Scientist: What is the target, and where does the binder sit?

Colleague: It is a DUF1934 domain-containing protein from Mycoplasmatota, possibly just one domain. The site consists mostly of strands rich in hydrophobic side chains, plus some polar loop residues.

Scientist: The target sequence is: MKINFKSTILAQNTDEPNVIQFTAEVEKTSNEEYQVYDFREPSENIRNRIEISHDQKRINIFAGTVYVELLWQQEAHFTLSVTGPENQLIEMPITSVWNKKEFSENKYSFEYELFAPNGLEQMKLGDYHIVLTIEE

The starting binder, a nanobody, is: QVKLEESGGGLVQAGRSLRLSCAASEHLDRFLVMGWFRQAPGKERESVAVIIVWNDATSYADSVKGRFTISRDNAKKTLYLQMNSLKPEDTAVYYCAAKGFGIDGGRSWGQGTQVTVSS

Here is the predicted structure of the unmutated complex.
Amino acid sequence: MKINFKSTILAQNTDEPNVIQFTAEVEKTSNEEYQVYDFREPSENIRNRIEISHDQKRINIFAGTVYVELLWQQEAHFTLSVTGPENQLIEMPITSVWNKKEFSENKYSFEYELFAPNGLEQMKLGDYHIVLTIEE
Amino acid sequence: QVKLEESGGGLVQAGRSLRLSCAASEHLDRFLVMGWFRQAPGKERESVAVIIVWNDATSYADSVKGRFTISRDNAKKTLYLQMNSLKPEDTAVYYCAAKGFGIDGGRSWGQGTQVTVSS
């Protein structure tokens, strides 16, 4: 079983999107809360896990040390952690906004925005579009 | 894929200064974090300095605090490492790295630039 992953990122204050696309072997599993897809990004062999709730109103994305939480038509608040020198943990609160999805059998297309605090304001980081295609 | 290109390395006497540059092929605002790593012969690659791109928060290895400064210039798409009061122990290949948001994959690395500090 294979997954075709496509990510299009338009960072705030930029004119051209960045596109990353690959195909990988995928393990499809399910638990009480989520449909789960486990795969590895091929250039660095980084473990990726995508959890899609059975009601399709929550998506959790794990890629190495990067985490994104999406709630359908709600703000999600989560903490992104970055490891710095001497294994110092640098934590950054992130807000996601997810208002566009197109799901079908074996295809998940969703678009979201991320925000981070800068002083007392929320700063938009960019627009993100992910397309997952599951291939038998 | 993002391309990162380091420059500014070379041979320098202990106690002197050197500035490394890392030119990116993309706007820096596309990244979450950028940093400088170094690898001395026979040793593992280690993180030297990190900057959170959107708010400029920084973190440094204890061995370089007060001597090294990471910075960036968005207009030039360039990350810098100012290295002051250099020591022979700072001799290494220095690498620029950048990491984006989400599941867009692993960290991008430059080719490295050699810094050699003589006594």

Colleague: Numbering runs sequentially along each chain, without an antibody scheme, and swaps always name binder residues. All structures and binding effects here are predicted, not measured.

Scientist: What does the first trial, I52F+D104N+R107I, do?

Colleague: Predicted binding is greatly reduced. F52 keeps the same neighbours, but N104 loses the aspartate's packing against target I9 and I20, and I107 finds no steady partner. Binder S59 also loses its hydrogen bond to target Q88.

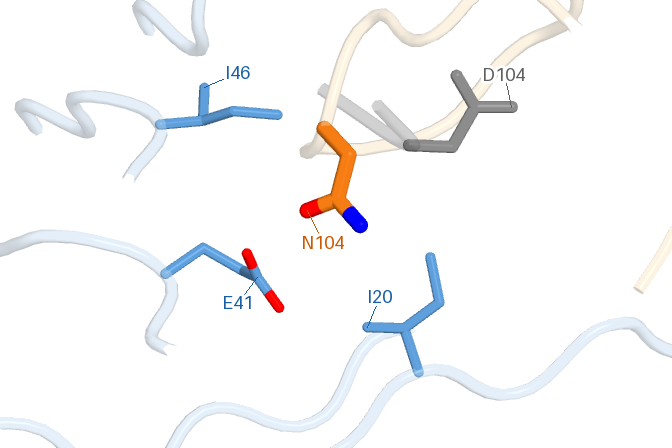
D104N near target I20, E41 and I46, with the old binder overlaid on the new pose (old side chain gray, new orange, target residues blue). Only one of the repeated predictions is pictured each time, with dashes for its possible hydrogen bonds; only those that persist from model to model count as bonds in the text.

Scientist: And D29Y+W54D+G105I?

Colleague: Predicted affinity is far lower, and the complex cannot be placed reliably. W54 in CDR2 originally rests against target M92, A116 and L125. A charge may suit that greasy patch poorly, though the other swaps could be responsible.

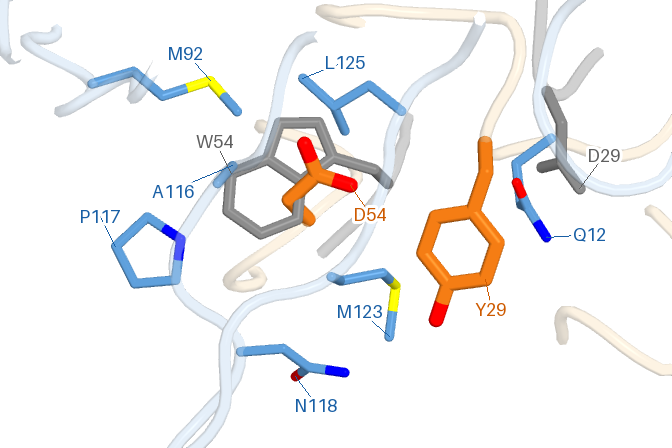
W54D and D29Y, with target Q12, M92, A116 and L125.

Scientist: What about W54A+S59M+I103L?

Colleague: Predicted binding is essentially unchanged. A54 only grazes the tryptophan's patch, while M59 trades the hydrogen bond for packing on target V82, Q88 and I90, perhaps compensating. L103 stays against target F5 and I61.

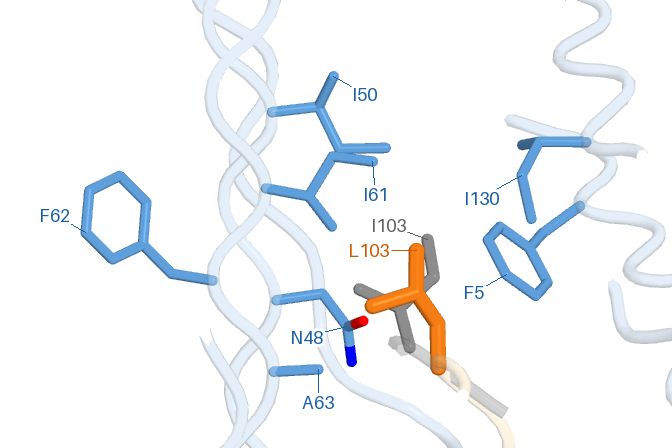
I103L, with target F5, I50, I61, A63 and I130.

Scientist: How does F101L+I103Q+G106R fare?

Colleague: Predicted affinity is about level. In CDR3, L101 keeps target L114 and Y128, exchanging L125 for L80. Q103 retains target F5 and I130 but loses I50 and I61, while R106 reaches target E44 and I46.

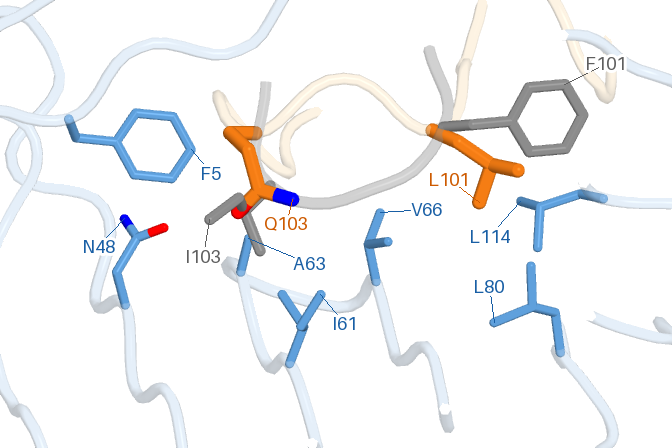
I103Q and F101L, with target F5, I61, L80 and L114.

Scientist: And L32Y+V33Y+G100S?

Colleague: It is inferior by the computed score. Y32 shifts from target L80 to V82, which Y33 also touches, and binder K99 loses its hydrogen bond to target T65. Two rings may crowd this spot.

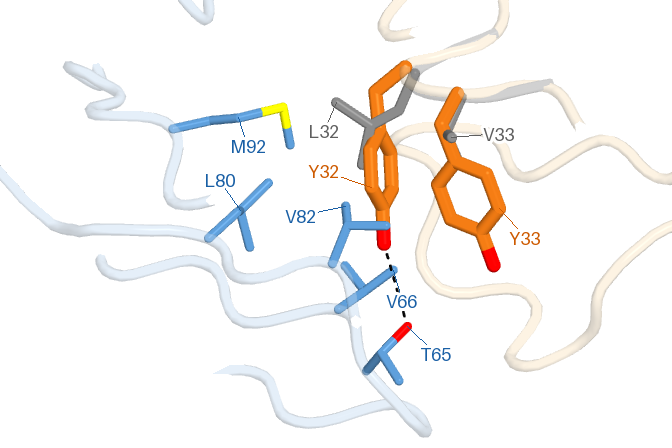
L32Y and V33Y, with target T65, L80, V82 and M92.

Scientist: What happens with D29G+F101Y+G105R?

Colleague: Predicted binding is sharply reduced. Y101 keeps target L125 and Y128 but loses L114, while G29 and R105 make only glancing contact. The added hydroxyl and charge may be awkward among hydrophobic neighbours.

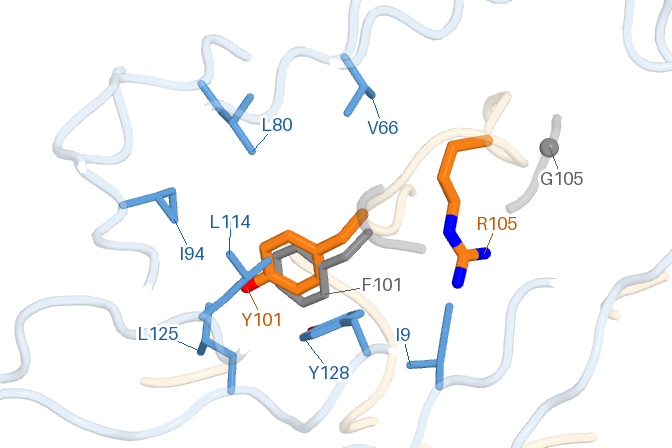
F101Y and G105R, with target I9, V66, L114, L125 and Y128.

Scientist: And D29M+V50W+W54F?

Colleague: Predicted affinity is much lower, with no trustworthy placement to explain why. Binder V50 originally meets target P85, where tryptophan might be too bulky.

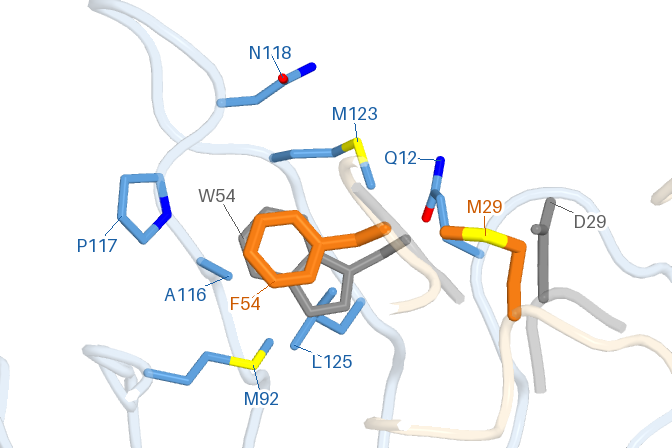
W54F and D29M, with target Q12, M92, A116 and L125.

Scientist: What does R30K+F101L+G106R give?

Colleague: Predicted binding is improved, making this the best design so far. In CDR1, K30 keeps the arginine's hydrogen bond to target N18, adds another to the E16 backbone, and lies against A11 and T14. L101's backbone bonds to target Y128, and R106 meets the oppositely charged target E44. Those two swaps only break even alongside I103Q, so either K30 or retaining I103 may matter.

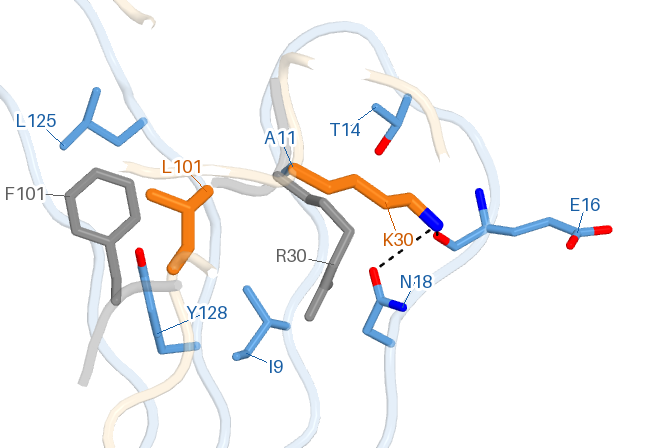
R30K and F101L, with target A11, T14, E16, N18, L125 and Y128.

Scientist: Building on that, V33S+I103V+D104I?

Colleague: Predicted affinity is higher, so all three carry forward. S33 eases away from target V82, which binder L32 and I52 now contact. V103 keeps only target I61, but I104 moves from the aspartate's partner, target I20, to F5, F22 and E41. Replacing an acid with a hydrophobic group plausibly suits two aromatic rings and a glutamate.

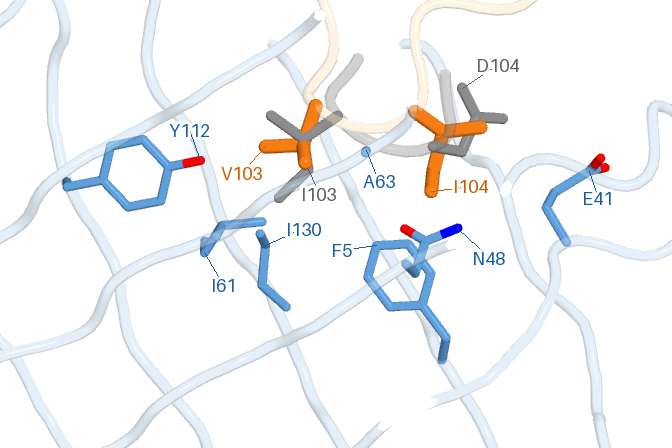
I103V and D104I, with target F5, E41, I61 and I130.

Scientist: And E26T+L101D+R107K?

Colleague: It is far inferior by the computed score. D101 moves to target I20, abandoning L125 and the Y128 hydrogen bond. Position 26 still lacks a steady partner and 107 keeps its backbone bond to target E44, so the new charge is the likeliest cause.

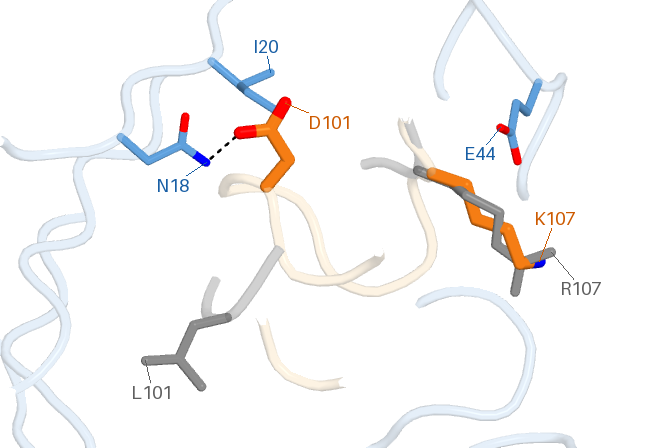
L101D and R107K, with target N18, I20 and E44 and the old binder overlaid on the new pose.

Scientist: How about H27D+D29Y+V103A?

Colleague: Predicted binding is reduced. Contacts at 27 and 29 change little, but A103 merely brushes target I61, suggesting alanine underfills the space. Binder W54 also loses a hydrogen bond to the target's P117 backbone.

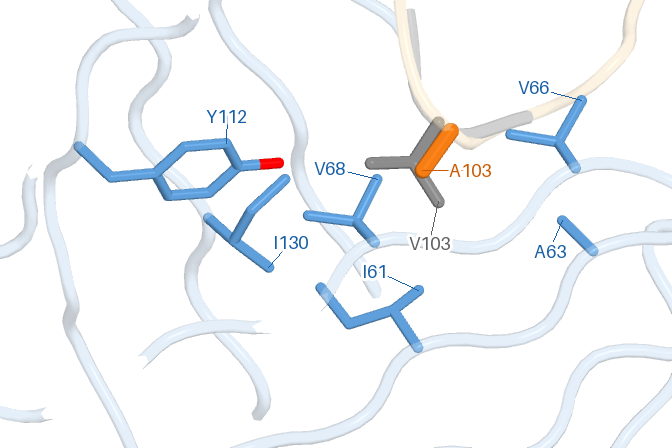
V103A, with target I61, A63, V66 and V68.

Scientist: And D29S+I104V+G105P?

Colleague: Predicted binding is effectively unchanged. S29 gains a hydrogen bond to the target's Q12 backbone, and P105 reaches target A63 and V66. The shorter V104 loses target F22, possibly cancelling those gains.

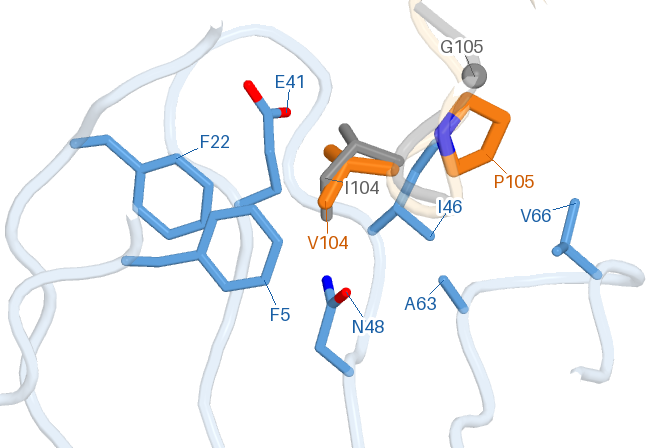
I104V and G105P, with target F5, F22, E41, A63 and V66.

Scientist: What comes of A57I+L101F+V103I?

Colleague: Predicted affinity is lower. I57 skims target I90, and I103 regains target F5 and I130, but F101 loses the backbone bond to target Y128, as does binder R107 to target E44. The larger side chains may no longer fit alongside I104.

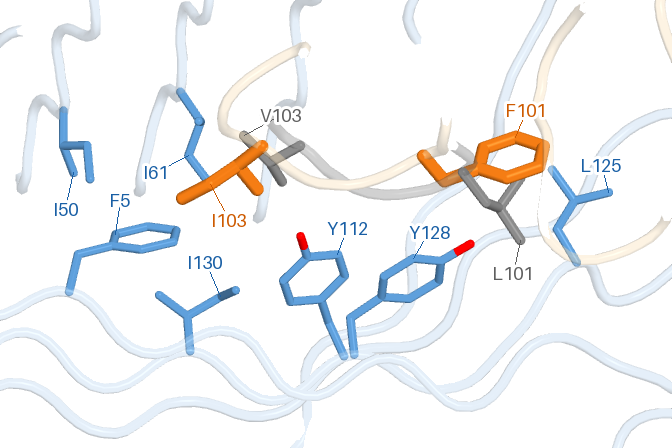
V103I and L101F, with target F5, I61, L125, Y128 and I130.

Scientist: And A57I+G102D+G105P?

Colleague: It is superior by the computed score and becomes the best design so far. I57 again skims target I90. D102 settles against target I9 and I20, and P105 against target V66, where the glycines offered little. Proline may also stiffen the loop, but no swap is tested alone.

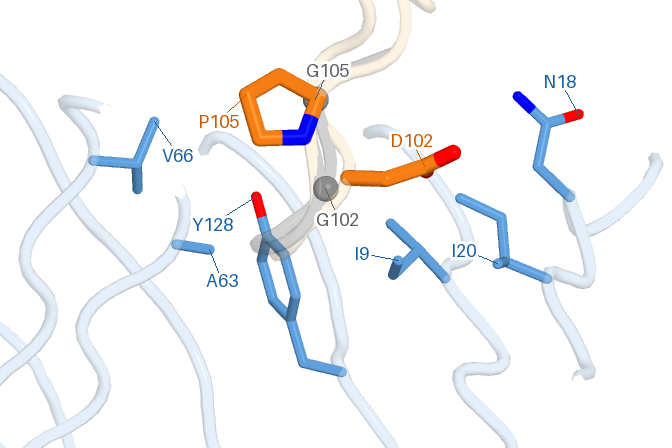
G102D and G105P, with target I9, I20, A63 and V66.

Scientist: What about I52M+V103W+P105A?

Colleague: Predicted binding is reduced. M52 keeps the same partners, but A105 loses target V66. W103 leaves target I61 and I130 for V66, V68, L80 and Y128, perhaps because it is too large for the valine's place.

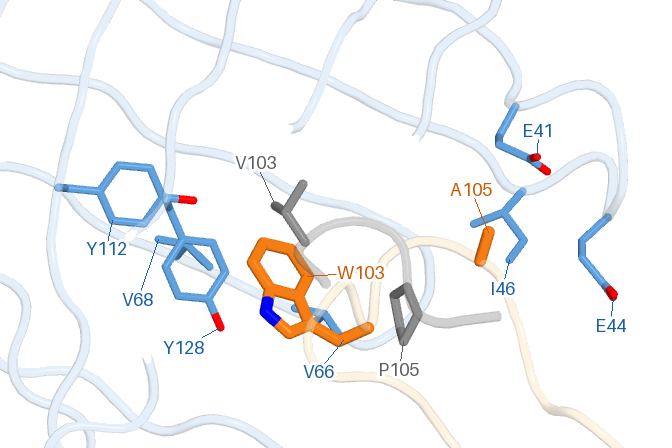
V103W and P105A, with target V66, V68 and Y128 and the old binder overlaid on the new pose.

Scientist: And V103Q+I104V+R106G?

Colleague: Predicted affinity is lower. Q103 exchanges hydrophobic packing for a hydrogen bond to target Y112, and V104 leaves target F5 and F22 for I20. G106 gives up the arginine's salt bridge with target E41.

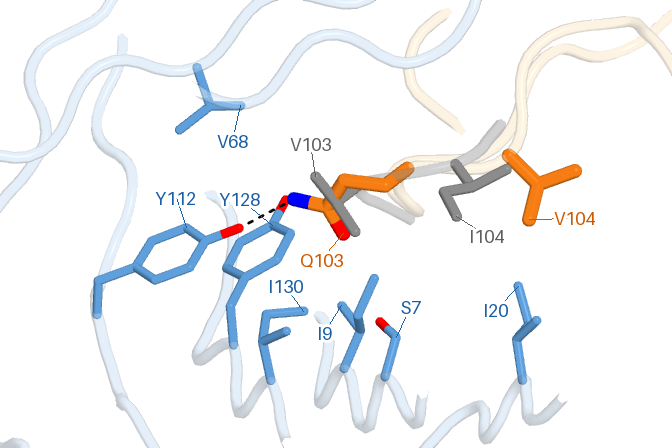
V103Q and I104V, with target I20, Y112 and I130.

Scientist: Which design comes out best overall?

Colleague: The one carrying R30K+V33S+A57I+F101L+G102D+I103V+D104I+G105P+G106R. Its predicted binding is greatly improved over the start, with a confidently modelled interface. Its sequence is: QVKLEESGGGLVQAGRSLRLSCAASEHLDKFLSMGWFRQAPGKERESVAVIIVWNDITSYADSVKGRFTISRDNAKKTLYLQMNSLKPEDTAVYYCAAKGLDVIPRRSWGQGTQVTVSS

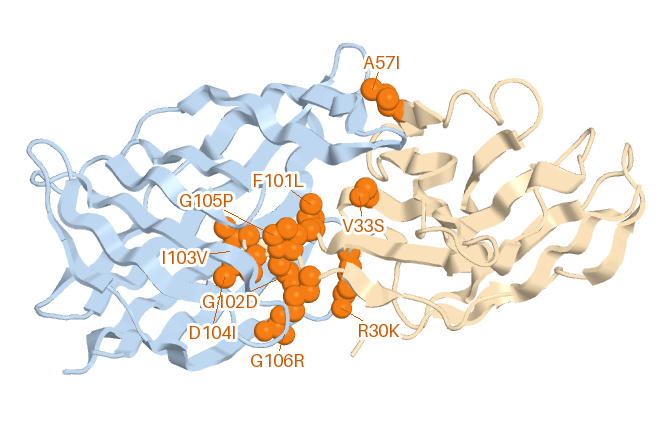
The final complex, with the target pale blue, the binder pale orange and the changed side chains as orange spheres.

Scientist: So what does this target want?

Colleague: The predictions favor a largely aliphatic CDR3: L101 against target L125, V103 against I61 and I130, I104 against F5 and F22, and P105 against V66. Binder D102 fits beside target I9 and I20, and positive R106 pairs with target E41.

Elsewhere, they favor hydrogen bonds from binder K30 to target E16 and N18, and from binder S59 to target Q88. Hydrophobic binder residues L32, V50, I52 and W54 cover the surface around target V82, P85 and M92, although alanine at 54 is tolerated in one combination.

Because the swaps come in groups, the cautions are tentative. The predictions disfavor designs with acids at binder positions 54 or 101, added aromatic bulk at 32, 33, 50 or 52, or a side chain as small as alanine or as large as tryptophan at 103.